# Mutating an antibody Fv against a phage tail assembly protein

Our target was a phage tail assembly protein from Halomonadaceae.

Target sequence: MTFVLKSVPDITVPVTIQVPGEAEAKTIEARWRLHPVSRTQELLEQQRLGELTDEALVGQDLLGLEGITDEAGEAVPFSDELVAQLLDIAYVRRPLVLSWFAAQQGRAEAAAKN

Starting antibody: VH: QVQLQESGPGLVKPSETLSLTCTVSGFSGHFDLLHWVRQAPGKGLEWLGVIFSTGLTYYNTPFTSRLTISVDTSKNQFSLKLSSVTAADTAVYYCARYAHGAMDHWGQGTLVTVSS VL: EIVLTQSPDFQSVTPKEKVTITCRASQSVEIFLHWYQQKPDQSPKLLIKHASESASGIPSRFSGSGSGTDFTLTINSLEAEDAATYYCQQNESYPFTFGQGTKLEIK

Computed backbone of the complex, before any changes:
């Protein structure tokens, strides 16, 4: 199997969500824009300096979400309102933002090697 | 629903500073990246720059010495100042909200005429 | 700076015809190319994002294709209300840039 040098502009990765008090983790899918390393390093530095919030990072780079249903079991479409709701839920916000970092490194899943 | 509205003086004298405000409403409590774009009469669209809610900015190269974009988050207001204007700066000025890969909401635009 | 060149600059078209507008980038923008419609005396309106993804509420007669440097906006079965100027725009890198525009008029 040969590595093919090509541009990969975006990737869809799983986001594992642990709802407090539930035994089973849930998974949704996030589609993220991929950046060259120089741009990723710039974004990380801006985040460390407080120049780039989680909301701005997600707003610029999150291109889609799948696997979310309402209480009636109907799919909830990707929207600004949905993203704002998810970012206001701490146990969703953190794994969602971490999945951006994982996506930039080509990791489909967060590696928990503990 | 996000709504944007530009405001400011319609007439500016040469060599003075053009000053505009964009007010963003809707989608309460959420901040987006805000862009400024202009269009000279009968011409195409020209990207001016972007501001993040934190005050981080990127400017188009010809404007780096004359353009200042700022934000007042307490008022949900964004400002554009363009110094040392000439007749070439006569244009309709738009603010636009950027989210999830594109400028998906635009203000109505405001015409600024630079004339003696 | 990435230059976007549209073709044609102007086209007079008959209702119900298929219309094709092209945008060529001076270097690869991958999929980060978007299309806007601007009717006379109105603000631009997003039609297509990421080369081929329809924006919310856009009629199905509008479609986009391409990646890298060559992109196409297609209007199947043109309607009179589609008389407008169309712009491509890239956000692969700063500064963001627009094509020069393509004006469509109805015969």
């Amino acid at each position: 199997m040969t590595f093919v040098l090509k541009s990969v502009p975006d990737i869809t990765v799983p986001v594992t969500i642990q709802v407090p008090g539930e035994a089973e983790a849930k998974t949704i899918e996030a589609r993220w824009r991929l950046h060259p390393v120089s741009r990723t390093q710039e974004l990380l530095e801006q985040q460390r300096l407080g120049e780039l919030t989680d909301e701005a990072l997600v707003g610029q780079d999150l291109l889609g979400l799948e696997g979310i249903t309402d209480e009636a079991g109907e799919a909830v479409p990707f929207s600004d309102e949905l993203v704002a709701q998810l970012l206001d839920i701490a146990y969703v916000r953190r794994p969602l933002v971490l999945s951006w970092f994982a996506a930039q490194q080509g990791r489909a899943e967060a590696a928990a090697k503990n | 629903q996000v709504q944007l509205q530009e405001s400011g003086p319609g007439l500016v004298k040469p060599s003075e500073t053009l000053s505009l405000t964009c007010t963003v409403s809707g989608f309460s409590g959420h901040f987006d990246l805000l862009h400024w774009v202009r269009q000279a009469p009968g011409k195409g669209l020209e990207w001016l720059g972007v501001i993040f809610s934190t005050g981080l900015t990127y400017y188009n190269t010809p404007f780096t010495s004359r353009l200042t974009i700022s934000v007042d988050t307490s008022k949900n207001q964004f400002s554009l100042k363009l110094s040392s204007v000439t007749a070439a700066d006569t244009a309709v000025y738009y603010c636009a909200r950027y989210a999830h890969g594109a400028m998906d909401h635009w203000g109505q635009g405001t015409l600024v005429t630079v004339s003696s | 700076e990435i230059v976007l060149t549209q073709s044609p600059d102007f086209q007079s078209v008959t209702p119900k015809e298929k219309v094709t507008i092209t945008c060529r980038a001076s270097q690869s923008v991958e999929i980060f190319l978007h299309w806007y419609q601007q009717k006379p005396d109105q603000s631009p309106k997003l039609l297509i994002k990421h080369a081929s993804e329809s924006a919310s509420g856009i009629p199905s007669r509008f479609s986009g294709s391409g990646s890298g440097t060559d992109f196409t906006l297609t209007i199947n079965s043109l309607e009179a209300e589609d008389a407008a100027t169309y712009y491509c725009q890239q956000n692969e890198s700063y500064p963001f840039t627009f094509g020069q525009g393509t004006k469509l008029e109805i015969k």

Every structure here was predicted, and every change in binding was computed from those structures rather than measured.

## 1. VH H100K

We began with VH H100K, which was predicted to be highly detrimental to binding. This CDR-H3 histidine had rested against target F78 and V83 and hydrogen-bonded to G59, L62 and D80. The lysine variant could not be placed reliably, perhaps because a flexible, charged chain substituted poorly for a ring.

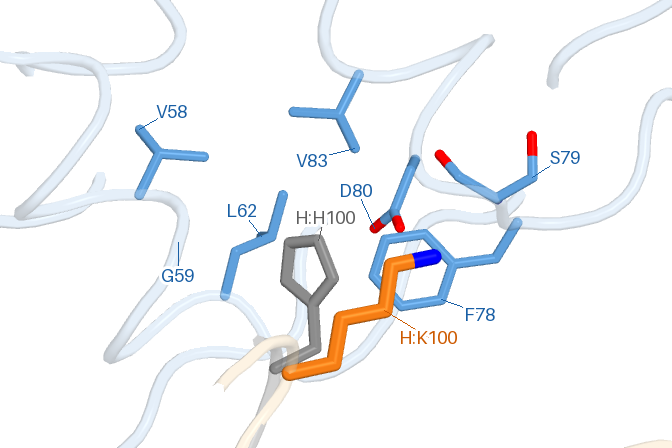
VH H100K overlaid on the earlier pose, with the old side chain gray, the new one orange, and target residues including F78, D80 and V83 blue. Throughout, dashed lines are the polar contacts of just the one model drawn; a bond that most other predictions lack is treated as absent in the text.

## 2. VH F52L

In predicted binding, VH F52L was neither a gain nor a loss. In CDR-H2, leucine still reached target A56 but no longer L52, suggesting that the latter contact was dispensable. The starting antibody remained our working design.

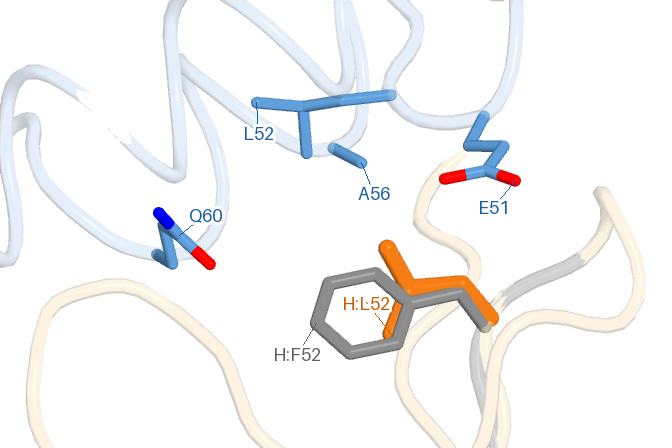
VH F52L beside target L52 and A56.

## 3. VL E53S/E92D/Y94D

With VL E53S/E92D/Y94D applied, computed binding went down sharply. VL position 53 lost its salt bridge to target R31, position 94 lost a glancing contact with R39, and position 92 kept its backbone bond to R33. Some VH packing also disappeared. The salt bridge was a plausible cause, though not an isolated one.

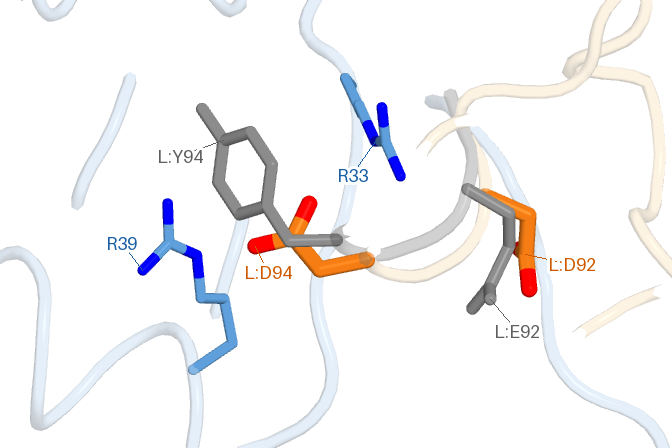
VL E92D/Y94D near target R33 and R39.

## 4. VL E30L

There was reason to expect that VL E30L made binding neither stronger nor weaker. Leucine in CDR-L1 gave up a hydrogen bond to target S7 but still lay against S7 and P9, so that bond probably mattered little. The glutamate stayed.

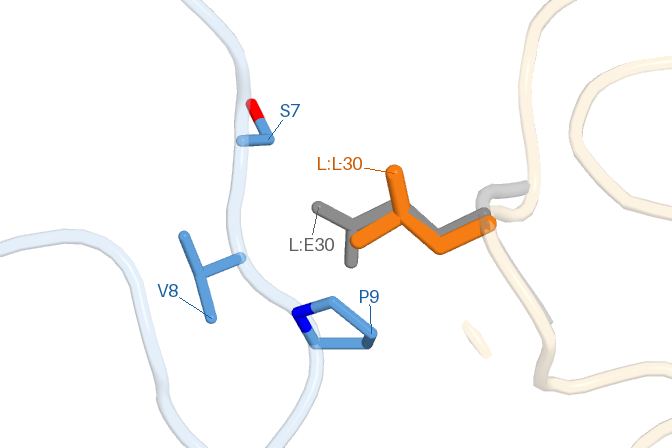
VL E30L alongside target S7, V8 and P9.

## 5. VH Y58D

Given VH Y58D, modelled binding dropped. The CDR-H2 tyrosine had hydrogen-bonded to target R39, E42 and Q46 along a helix. Aspartate held no lasting contact, presumably because it was too short and shared the charge of E42.

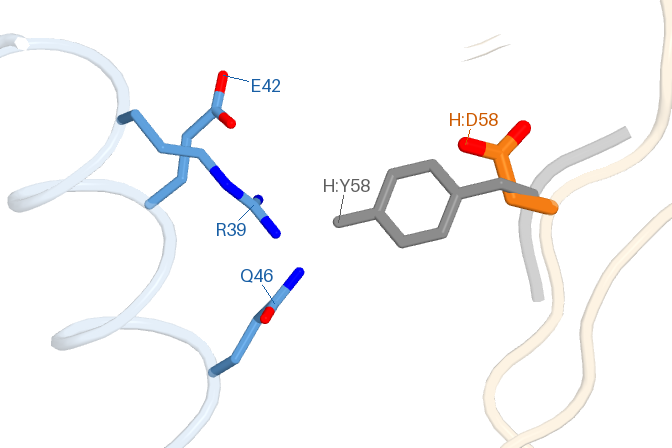
VH Y58D facing target R39, E42 and Q46.

## 6. VL F32Y

VL F32Y was predicted to be detrimental. Yet the ring still sat against target P9 and R33, and tyrosine added a hydrogen bond to the P9 backbone. The contacts did not explain the loss, though stripping water from a hydroxyl can cost more than a new bond repays.

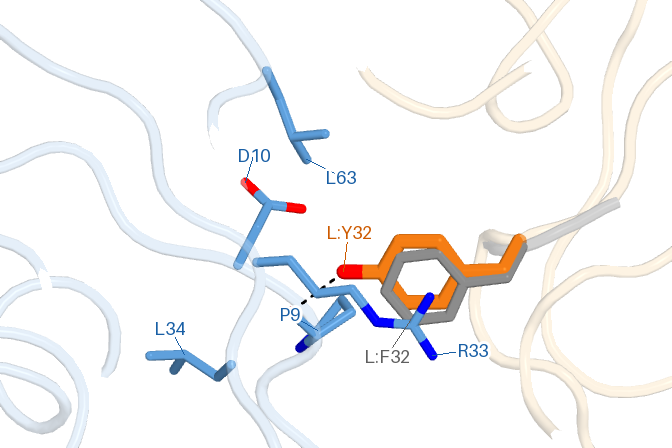
VL F32Y near target P9 and R33.

## 7. VH H100F

In computed binding, VH H100F was an improvement, and it became the working design. Phenylalanine kept the backbone bond to target G59, gave up the hydrogen bonds to L62 and D80, and nestled among G59, L62, F78, D80 and V83. This largely hydrophobic pocket apparently preferred a nonpolar ring. Elsewhere, VH F31 reached target A84, while some VH contacts with E42, A56 and Q60 lapsed.

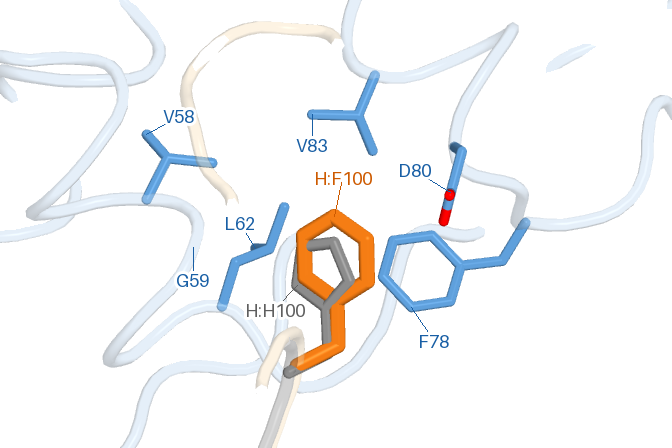
VH H100F among target G59, L62, F78, D80 and V83.

## 8. VL E53R

When VL E53R was applied, predicted binding went down steeply. The CDR-L2 glutamate had formed a salt bridge with target R31. No dependable pose emerged for the variant, but repulsion between the two arginines was a likely explanation.

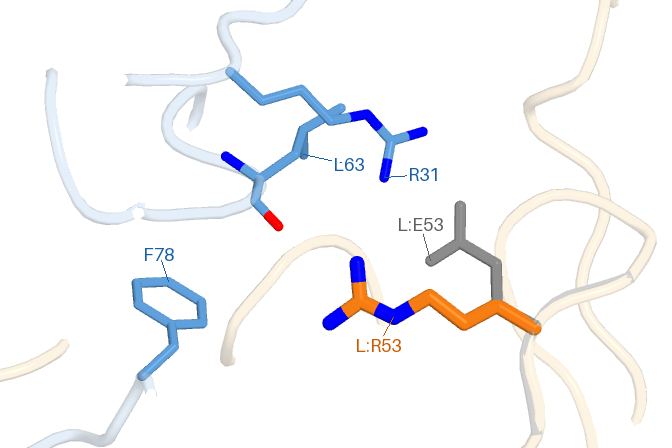
VL E53R overlaid on the earlier pose, near target R31 and L63.

## 9. VH A99L

VH A99L was expected to leave binding about the same. Alanine had only grazed target G59, whereas leucine leaned on both G59 and D80. Meanwhile, VH Y98 regained target Q60 and VH H30 lost E55. The extra bulk brought no evident benefit and was not kept.

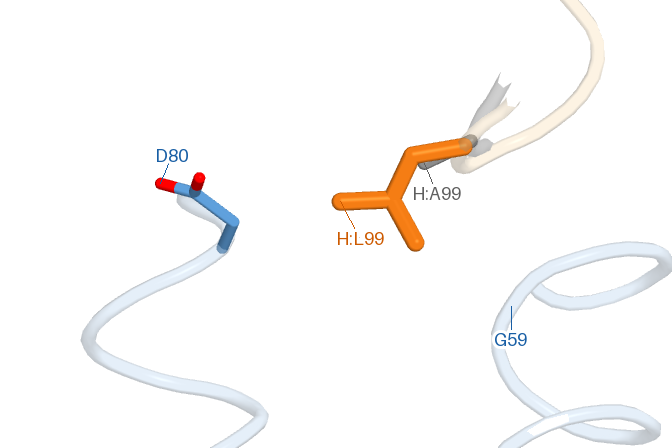
VH A99L beside target G59 and D80.

## 10. VH F31L/F52Y/F100H

Given VH F31L/F52Y/F100H, computed binding fell. In CDR-H1, leucine lost the ring's contacts with target E55, D80, V83 and A84, while VH Y52 added a hydrogen bond to target Q60. Restoring histidine reversed the mutation from variant 7 and probably contributed, but the other effects could not be separated.

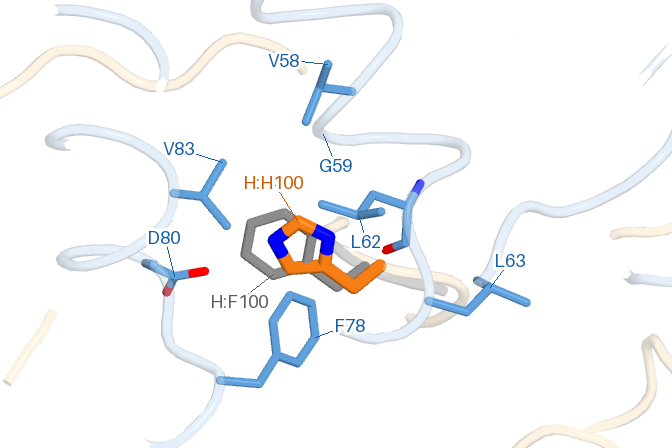
VH F100H among target L62, F78, D80 and V83.

## 11. VH G29D/G101D and VL N91L

VH G29D/G101D with VL N91L was strongly detrimental in the predictions. VH D101 gained a salt bridge to target R33, VH D29 lost faint contacts with E55 and A84, and VL L91 kept its backbone bond to R33. Replacing glycines may have strained the loops, but the contacts alone did not account for the drop.

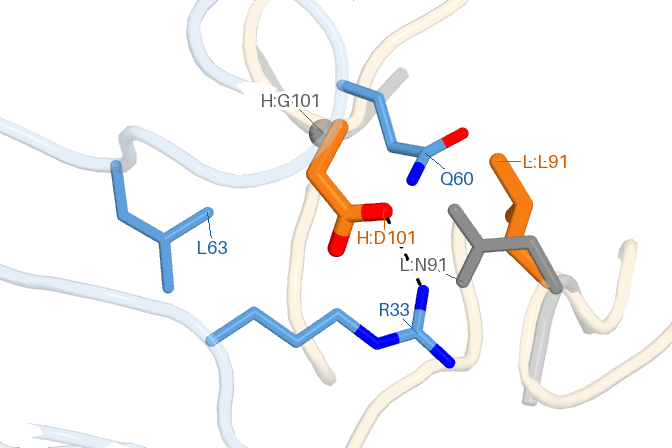
VH G101D and VL N91L near target R33, Q60 and L63.

## 12. VL N91D

In modelled binding, VL N91D was neither ahead of nor behind the working design, and it was not adopted here. This CDR-L3 position bonded to target R33 through its backbone, which aspartate did just as asparagine had.

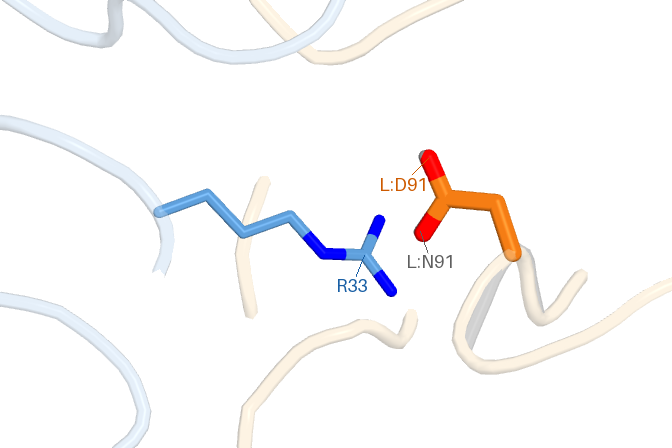
VL N91D beside target R33.

## 13. VH F31L/F100R and VL N91S

With VH F31L/F100R and VL N91S applied, predicted binding went down. Arginine formed a salt bridge to target D80 but no longer lay against L62. VH L31 again lost its grip, while VL S91 preserved the backbone bond. The new charge pair apparently could not offset the combined loss of aromatic packing.

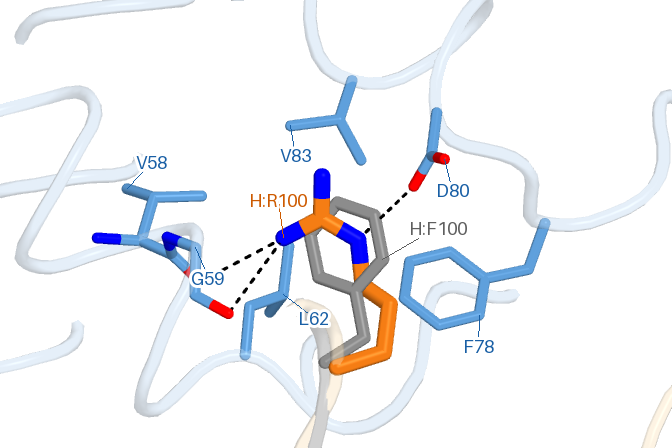
VH F100R among target V58, F78, D80 and V83.

## 14. VH R97K and VL N91Y/E92W

There was reason to expect weaker binding from VH R97K with VL N91Y/E92W. Lysine retained the salt bridge to target D80, both VL backbone bonds to R33 survived, and tryptophan reached P36. However, VH Y58 lost its bond to target R39, and acidic VH D104 came close to D80. No single mutation could be blamed.

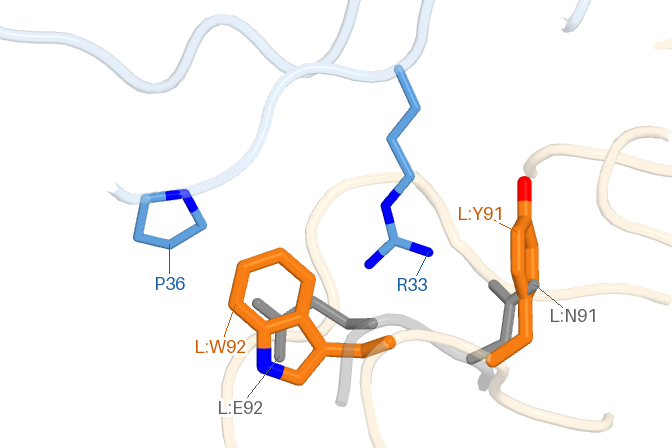
VL N91Y/E92W near target R33 and P36.

## 15. VH T54L

Given VH T54L, modelled binding dropped. Threonine had hydrogen-bonded to the backbone of target E51, in a loop. Leucine touched E51 and T53 without that bond, and VH F52 slipped off target A56. A small polar side chain seemed to suit this spot better.

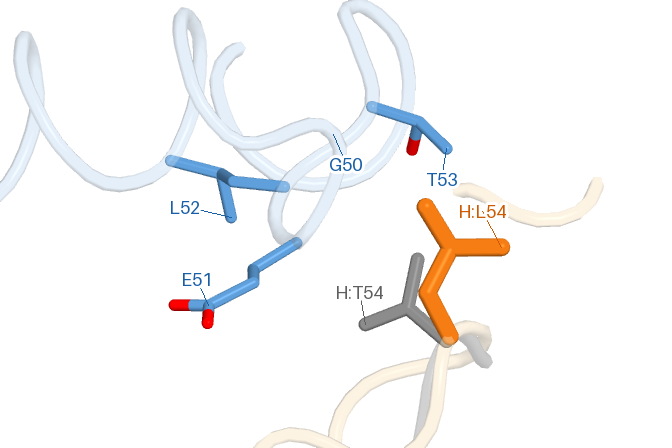
VH T54L against target E51 and T53.

## 16. VH H30S/F52Y and VL N91D

VH H30S/F52Y with VL N91D was predicted to be beneficial, and all three mutations entered the working design. Tyrosine kept the packing against target L52 and A56 and added a hydrogen bond to Q60, while VH Y58 regained E42. VH S30 still touched target E55, and VL D91 still bonded to R33.

Since VL N91D alone had been neutral, the gain probably involved the VH mutations. Neither was tested alone, however, and F52Y had also appeared in the unsuccessful variant 10.

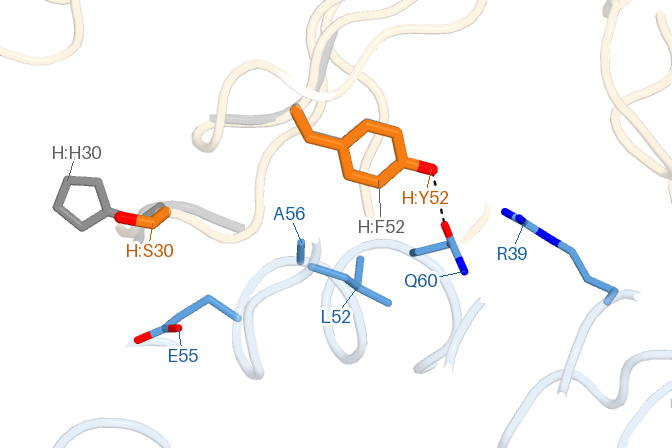
VH H30S/F52Y near target L52, E55, A56 and Q60.

## 17. VL F32W

In computed binding, VL F32W was neither a gain nor a loss, so phenylalanine stayed. Tryptophan kept target P9 and R33 and reached L63, and VL D91 gained a salt bridge to R33. But VL H50 lost its own contact with L63, so the changes may have cancelled out.

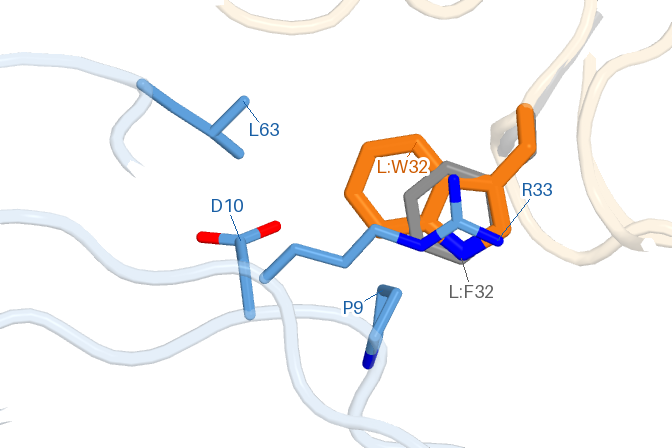
VL F32W near target P9, R33 and L63.

## What the predictions favored

The best design was variant 16, carrying VH H30S/F52Y/H100F and VL N91D. It was predicted to bind far better than the start, with a confidently modelled interface.

Final sequences: VH: QVQLQESGPGLVKPSETLSLTCTVSGFSGSFDLLHWVRQAPGKGLEWLGVIYSTGLTYYNTPFTSRLTISVDTSKNQFSLKLSSVTAADTAVYYCARYAFGAMDHWGQGTLVTVSS VL: EIVLTQSPDFQSVTPKEKVTITCRASQSVEIFLHWYQQKPDQSPKLLIKHASESASGIPSRFSGSGSGTDFTLTINSLEAEDAATYYCQQDESYPFTFGQGTKLEIK

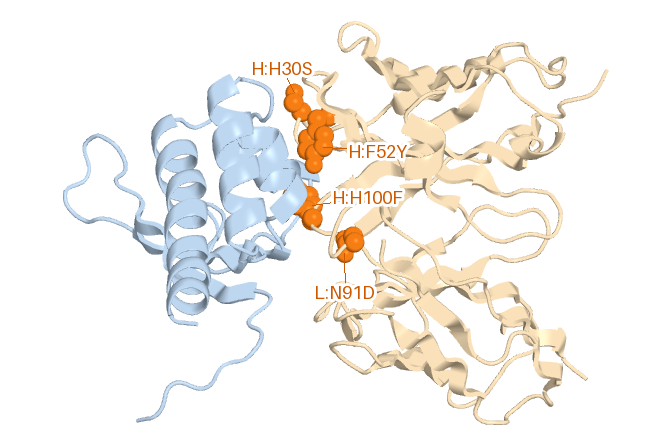
The final complex, with the target pale blue, the antibody pale orange, and VH H30S/F52Y/H100F and VL N91D as orange spheres.

So what did this target want? The predictions most clearly favored a nonpolar aromatic ring at VH 100, in the pocket formed by target L62, F78 and V83, and an acidic side chain at VL 53, opposite R31. In CDR-H2 they favored hydrogen bonders of suitable reach: threonine at VH 54 and tyrosine at VH 58. Support for VH F31, Y52 and R97 came only from combined mutations.

VL 32 accepted phenylalanine or tryptophan but fared worse with tyrosine. VL 30 tolerated leucine, and VL 91 and 92 held target R33 through their backbones with every side chain tried.

The predictions argued against lysine in the pocket, a positive charge facing target R31, and removing the hydrogen bonds at VH 54 or 58. An added hydrogen bond or salt bridge was no guarantee of better predicted binding.